Variants of an antibody Fv designed against rat CCL20

The target was rat C-C motif chemokine 20 (CCL20), a chemoattractant that signals through the receptor CCR6. The site comprised its N-terminal segment and the neighbouring strands and loops.

Target sequence: SNFDCCLTYTKNVYHHARNFVGFTTQMADEACDINAIIFHLKSKRSVCADPKQIWVKRILHLLSLRTKKM

Starting Fv: VH: QVQLVQSGAEVKKPGASVKVSCKAFGYTSDDYLSHWVRQAPGQGLEWVGWILIDIGSTRYAQKFQGRVTMTRDTSISTAYMELSRLRSDDTAVYYCARKNAYEHTGEISWGQGTMVTVSS VL: DIQMTQSPSSVSASVGDRVTIACQASQYNRKSLNWYQQRPGKAPQLLIYAADVLESGVPSRFSGSGSGTDFTLTINSLQPEDFATYYCQQSYRSLLTFGGGTKLEIK

Predicted complex (target, then binder):
Amino acid sequence: SNFDCCLTYTKNVYHHARNFVGFTTQMADEACDINAIIFHLKSKRSVCADPKQIWVKRILHLLSLRTKKM
Amino acid sequence: QVQLVQSGAEVKKPGASVKVSCKAFGYTSDDYLSHWVRQAPGQGLEWVGWILIDIGSTRYAQKFQGRVTMTRDTSISTAYMELSRLRSDDTAVYYCARKNAYEHTGEISWGQGTMVTVSS
Amino acid sequence: DIQMTQSPSSVSASVGDRVTIACQASQYNRKSLNWYQQRPGKAPQLLIYAADVLESGVPSRFSGSGSGTDFTLTINSLQPEDFATYYCQQSYRSLLTFGGGTKLEIK
Repeated sequence: SNFDCCLTYTKNVYHHARNFVGFTTQMADEACDINAIIFHLKSKRSVCADPKQIWVKRILHLLSLRTKKM
Repeated sequence: QVQLVQSGAEVKKPGASVKVSCKAFGYTSDDYLSHWVRQAPGQGLEWVGWILIDIGSTRYAQKFQGRVTMTRDTSISTAYMELSRLRSDDTAVYYCARKNAYEHTGEISWGQGTMVTVSS
Repeated sequence: DIQMTQSPSSVSASVGDRVTIACQASQYNRKSLNWYQQRPGKAPQLLIYAADVLESGVPSRFSGSGSGTDFTLTINSLQPEDFATYYCQQSYRSLLTFGGGTKLEIK
């Protein structure tokens, strides 16, 4: 679904992709101020994450593997 | 449950400043966005600005730029809004409202409001 | 700044009626559009976020729709507790703007 722009990033570190159903990429542009990965949870909640963080890159990779298995 | 308690009503003269506080109870982190919204008697809601509590970044509505300062003290879980060079048309109830800074869900909490009256 | 035009400014209706409130944004907003209900003397309460998602605990008689610049709040089968003032609100470029409000009064 459509969400407001992320203004900052979570300080939590997630180790498993099973918490997430997918993600949206936010680009810094005329509508939003920062780049972010918006992870979508099973509860319809979302988490704003820093694309530069290692755990974020790892979760994105794990999500991509889930799609390839389909 | 999460609760926001604001400072008490204030009466000020034109030209003075007011500083309203908003203390948060039941929060476990500083990862939230604190909005300030005012409502003049009989009027609609007007957004004043927001502050990111953990890092102190702010954004203000253009109407208030130069007259408003938002700060926080994370050691007591309190956000502040200070409005300077008060005018009679600044008379309003000032609300703080909190939402998670990094989860764009529907959850939002409001303080009870602080009446600021500016009269000569 | 973004401007929000909310209409009507007031509406009189009876219990059981269906009411539709409109909100028009001056700029495209990607459905970053919220609806609030405010009863006299109380802080606003969130009803709908992301244009069409009901906040937890909000009755199913409330619904939101729209995209781009044109958004609506619909209340089916009005109840006595629904007589209040309703505001739309959007965010764009990290700034928030409220509509002027719609006062829903008992007929």

All structures and binding outcomes were computed; none was measured. Residues are numbered sequentially along each chain, not by an antibody scheme, and binder residues are labelled heavy or light. Each mutant was built from and compared with the incumbent, the best design up to that point.

(1) Heavy Tyr102Leu was paired with light Arg93Lys. The tyrosine had rested against target Tyr9 and Thr10 and shared a backbone hydrogen bond with Cys48; the arginine had bonded to the backbone of target Glu30 and Ala31. The pair was predicted to be a setback and was dropped. The mutant could not be placed reliably on the target, so the cause remained unclear.

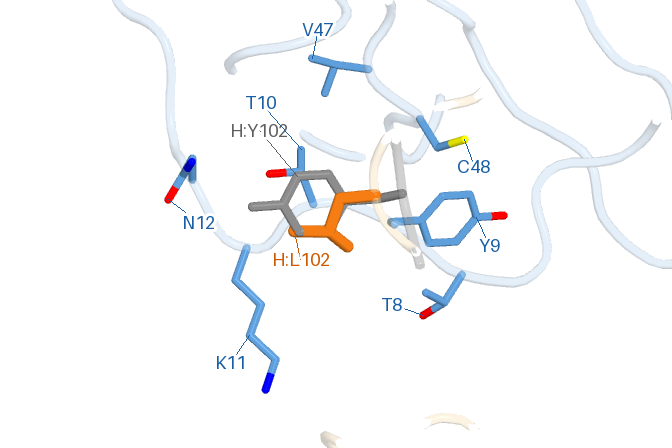
Heavy Tyr102Leu near target Tyr9, Thr10 and Cys48, with the old side chain gray, the new one orange and target residues blue. Only one of the repeated predictions is pictured each time, with dashes for its possible hydrogen bonds; some don't hold up in repeat predictions, and the text doesn't count them.

(2) Heavy Ala101Leu and light Asp52Gln replaced residues that had only grazed target Thr8 and Ser1, respectively. Set against the incumbent, this mutant was a weaker predicted binder. Its complex was too uncertain to interpret, and neither mutation could be blamed individually.

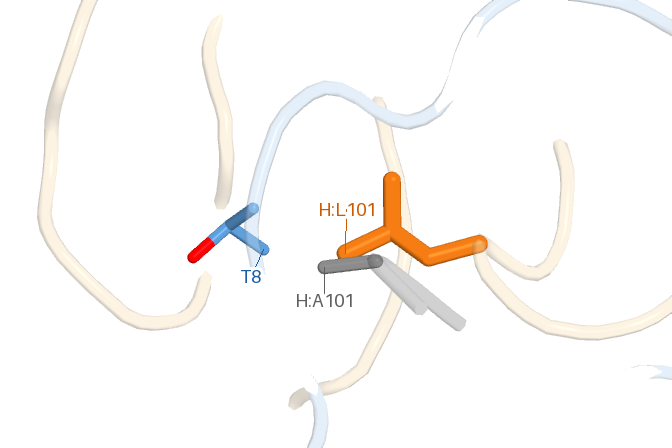
Heavy Ala101Leu beside target Thr8.

(3) The binder was altered by heavy Ile55Lys, at a CDR-H2 position with no consistent target contact. Its modelled grip was thereby tightened, and the mutant became the incumbent. The lysine merely brushed target Thr8, while light Arg30 lost a backbone hydrogen bond to target Asn2. These contacts did not explain the gain, although lysine may have suited the interface edge better than a hydrophobic side chain.

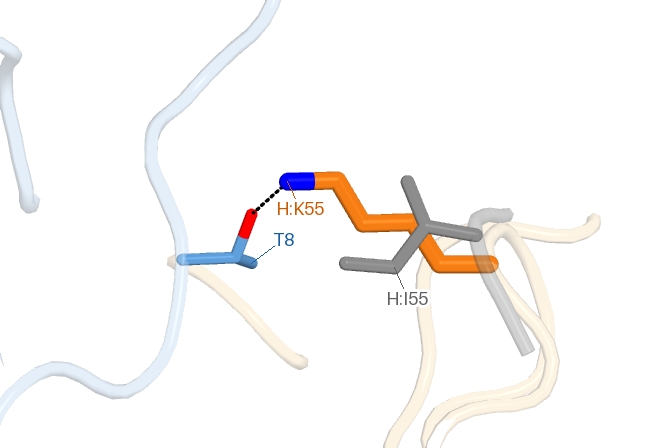
Heavy Ile55Lys beside target Thr8.

(4) Heavy His104Lys was considered with light Tyr92Glu. The CDR-H3 histidine had contacted target Phe3, Asp4, Ser46 and Cys48; the tyrosine had no stable partner. Predicted affinity was neither raised nor lowered, and the incumbent stayed. Lysine preserved hydrogen bonds to the backbone of target Asp4 and Ser46 and reached Cys6 and Ile38, while glutamate met target Phe3. Loss of the salt bridge between heavy Asp54 and target Lys11 may have offset these additions.

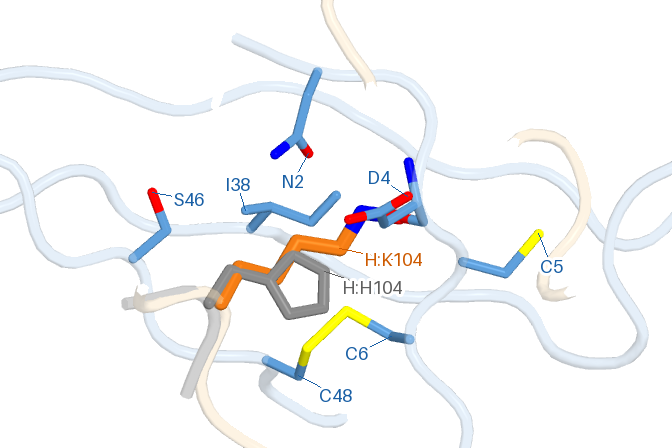
Heavy His104Lys among target Asp4, Cys6, Ile38, Ser46 and Cys48.

(5) Heavy Leu33Lys changed a CDR-H1 residue that had lain against target Leu7. Its computed binding was weaker than that of the incumbent. No dependable binding geometry emerged, but heavy Trp50 and Leu52 had also surrounded that target leucine, suggesting a hydrophobic cluster ill suited to a charge.

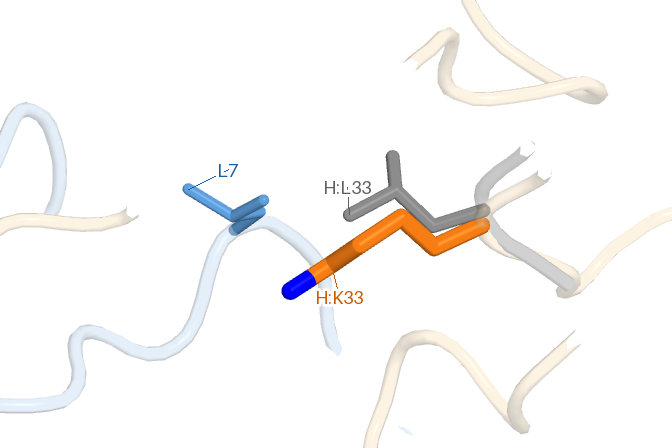
Heavy Leu33Lys beside target Leu7.

(6) Heavy Glu103Tyr replaced a CDR-H3 residue that had formed a salt bridge with target Arg45. The mutation was likely a wash for predicted binding and was not retained. Tyrosine hydrogen-bonded to target Tyr14 and leaned on Val47, plausibly compensating for the lost ion pair.

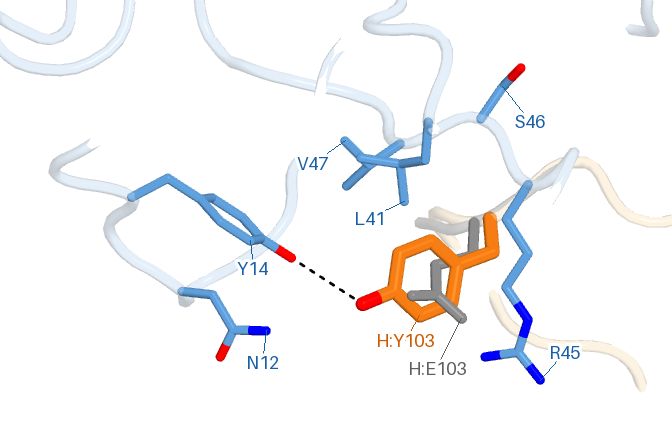
Heavy Glu103Tyr with target Tyr14, Arg45 and Val47.

(7) Heavy His104Tyr was combined with light Ser94Leu. The histidine had bridged the backbones of target Asp4 and Ser46, and the serine had skimmed target Leu7. Against the incumbent, the mutant was modelled as an equivalent binder and was set aside. Tyrosine kept the bond to target Asp4 but not that to Ser46; leucine contacted target Asp4, Cys5 and Leu7. Light Arg93 gained a salt bridge to target Asp29 as heavy Asp54 lost its bridge to target Lys11, so gains and losses may have cancelled.

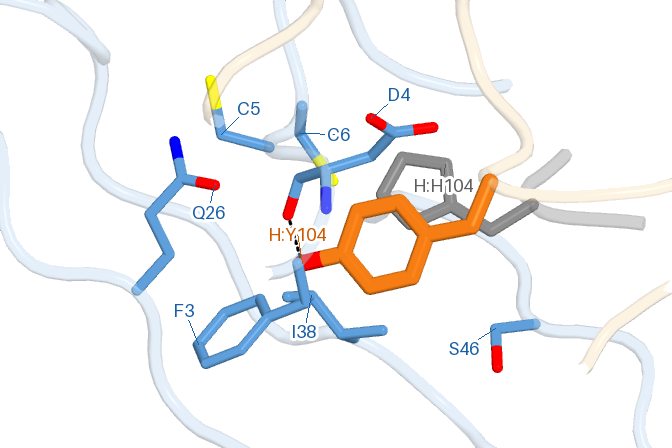
Heavy His104Tyr among target Asp4, Cys5, Cys6, Ile38 and Ser46.

(8) CDR-H3 was altered by heavy Tyr102Thr and Thr105Gly. The former position had contacted target Tyr9, Thr10 and Cys48, the latter target Arg45. The predicted hold on the target tightened, and both mutations were carried forward. Heavy Thr102 retained the packing and the backbone bond to target Cys48, so the aromatic ring appeared dispensable, while glycine made little contact with target Arg45. Smaller residues may have let the loop settle more easily, but their contributions were not separated.

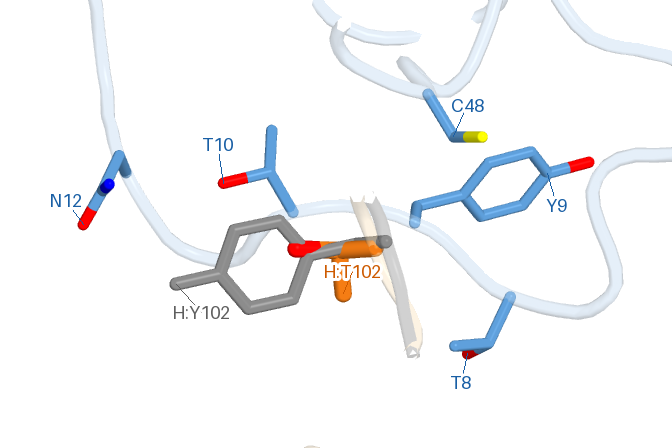
Heavy Tyr102Thr with target Tyr9, Thr10 and Cys48.

(9) Heavy Asp31Tyr was examined with light Val53Tyr. The aspartate had formed a salt bridge with target Lys11, and the CDR-L2 valine had abutted target Lys44. Relative to the incumbent, computed affinity was lowered. Heavy Tyr31 hydrogen-bonded to target Lys11, while light Tyr53 bonded to the backbone of target Lys42 and covered Ser43 and Lys44. The added contacts perhaps failed to repay the lost charge pairing, though either mutation could have been responsible.

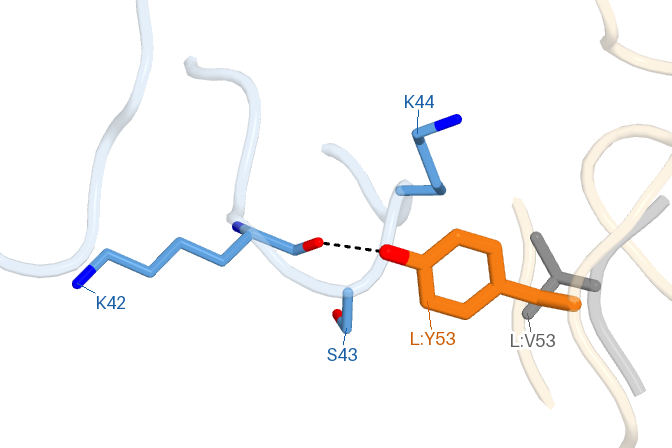
Light Val53Tyr with target Lys42, Ser43 and Lys44.

(10) Heavy Ala101Thr enlarged a CDR-H3 residue in marginal contact with target Thr8. Binding was predicted to be far weaker than that of the incumbent. Threonine made only glancing contacts with target Leu7, Thr8 and Cys48. These did not account for so large a loss, but a branched side chain may have crowded the loop or changed its shape.

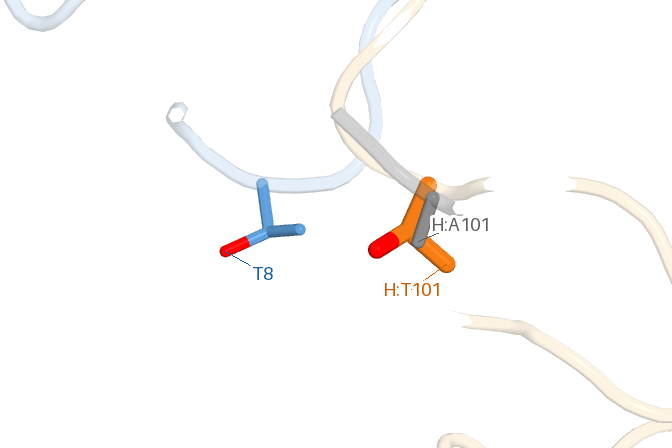
Heavy Ala101Thr beside target Thr8.

(11) Light Arg30Ser and Lys31Asp replaced basic CDR-L1 residues that lacked persistent target contacts in the incumbent. The pair was a predicted improvement and gave the new incumbent. Serine settled against target Asn2, with which aspartate formed a backbone-to-backbone hydrogen bond. Elsewhere, heavy His104 bonded to the backbone of target Cys5, light Ala50 met target Lys44, and light Arg93 paired with target Asp29. Less positive charge may have eased approach to this basic chemokine, although neither mutation was tested alone.

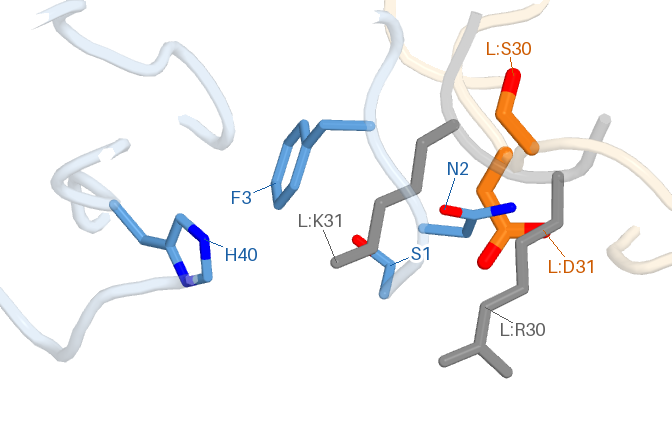
Light Arg30Ser and Lys31Asp with target Ser1, Asn2, Phe3 and His40.

(12) Heavy His104Lys was paired with light Ser94Gly. The histidine had hydrogen-bonded to target Asp4, Cys5 and Ser46; the serine had touched target Leu7 and bonded through its backbone to Asp4. Compared with the incumbent, the mutant was a weaker binder in the prediction. The backbone bonds survived, but an additional hydrogen bond to target Ser46 and the serine's packing against target Leu7 disappeared. Either loss, or the flexibility of glycine, could have mattered, since the same lysine had been part of a neutral pair in mutant 4.

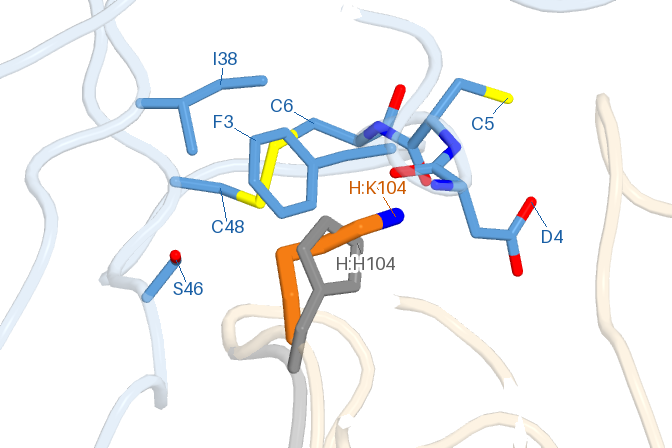
Heavy His104Lys among target Asp4, Cys5, Ser46 and Cys48.

(13) The binder was altered by light Asp31Leu, where the backbone had paired with that of target Asn2. Its expected grip was kept as it was, and the incumbent stood. Leucine traded that bond for packing against target Asn2 and Phe3, suggesting that a negative charge was not essential here.

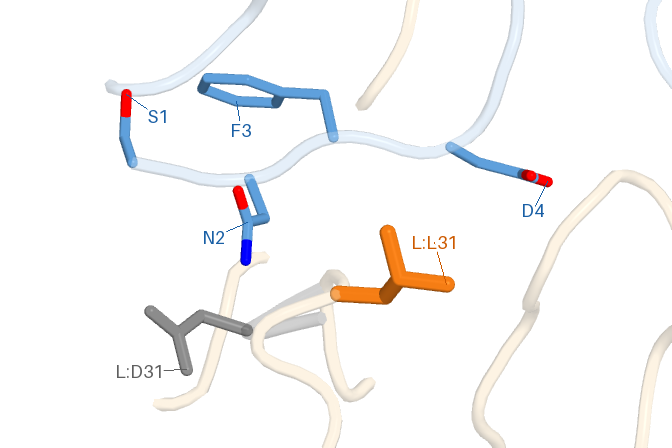
Light Asp31Leu with target Asn2 and Phe3.

(14) Heavy His104Trp was considered with light Ser91Asn. The histidine had linked target Asp4, Cys5 and Ser46, whereas the serine had scarcely reached target Asp4. Predicted affinity fell below that of the incumbent. Asparagine gained a hydrogen bond to target Asp4. Tryptophan extended to target Thr24, Ile38 and His40 but made none of the histidine's hydrogen bonds, a plausible cause that the double mutant could not establish.

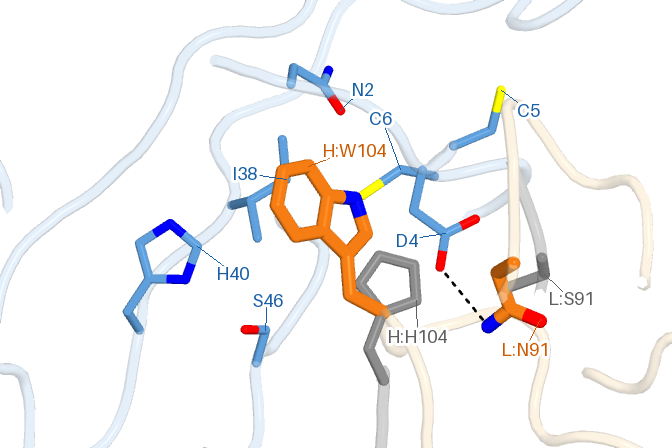
Heavy His104Trp and light Ser91Asn with target Asp4, Ile38, His40 and Ser46.

(15) Heavy Lys55Val was assessed together with heavy Ala101Ile. In the incumbent, the lysine had hydrogen-bonded to the backbone of target Leu7, and the alanine had lightly touched target Thr8 and Cys48. Modelled binding was far weaker than the incumbent's. Valine made no lasting contact, isoleucine pressed against target Thr8, and heavy Glu103 regained its salt bridge to target Arg45. Crowding at heavy position 101 would fit mutants 2 and 10, although loss of the lysine's bond may also have contributed.

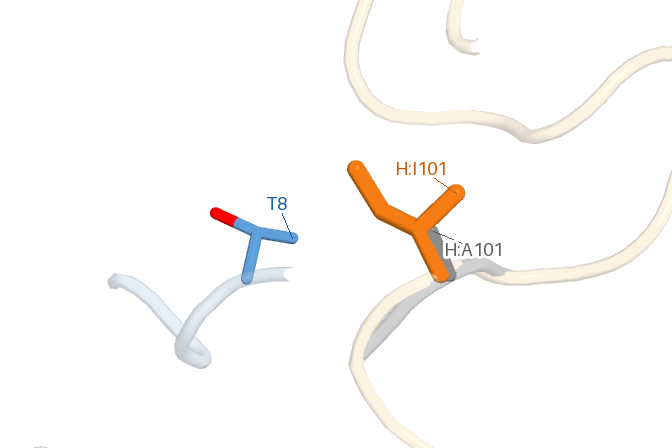
Heavy Ala101Ile beside target Thr8.

The best design overall was mutant 11, carrying heavy Ile55Lys, Tyr102Thr and Thr105Gly with light Arg30Ser and Lys31Asp. It was predicted to bind far better than the starting Fv, and its interface was modelled with confidence.

Final Fv: VH: QVQLVQSGAEVKKPGASVKVSCKAFGYTSDDYLSHWVRQAPGQGLEWVGWILIDKGSTRYAQKFQGRVTMTRDTSISTAYMELSRLRSDDTAVYYCARKNATEHGGEISWGQGTMVTVSS VL: DIQMTQSPSSVSASVGDRVTIACQASQYNSDSLNWYQQRPGKAPQLLIYAADVLESGVPSRFSGSGSGTDFTLTINSLQPEDFATYYCQQSYRSLLTFGGGTKLEIK

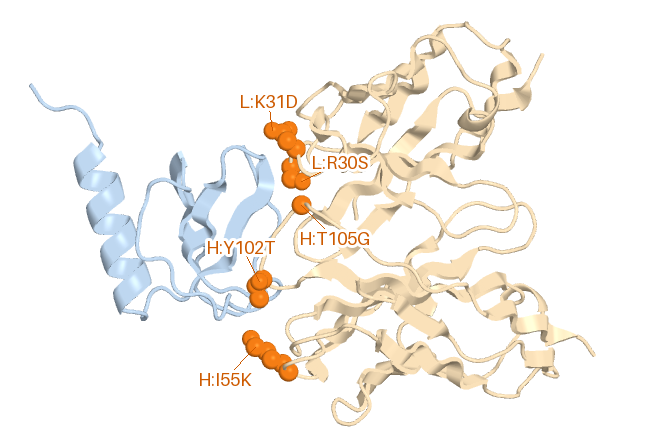
The final complex, with the target pale blue, the binder pale orange and side chains that differ from the start as orange spheres.

The predictions favored a binder that hydrogen-bonded extensively to the target's backbone. In CDR-H3, this meant histidine at heavy 104 linking target Asp4, Cys5 and Ser46, with compact residues nearby: alanine at heavy 101, threonine at 102 pairing with target Cys48, and glycine at 105. Lysine or tyrosine at heavy 104 at best broke even in double mutants. Target Leu7 was best served by hydrophobic heavy Leu33, Trp50 and Leu52, with heavy Lys55 bonding to its backbone. Heavy Asp31 and light Asp52 complemented target Lys11 and Lys44, light Arg93 matched target Asp29, and non-basic residues at light 30 and 31 suited target Asn2. The predictions most clearly disfavored enlarging heavy Ala101 or placing lysine at heavy 33. On the less certain evidence of paired mutations, they also disfavored bulky aromatics that sacrificed the salt bridge of heavy Asp31 or the hydrogen bonds of heavy His104.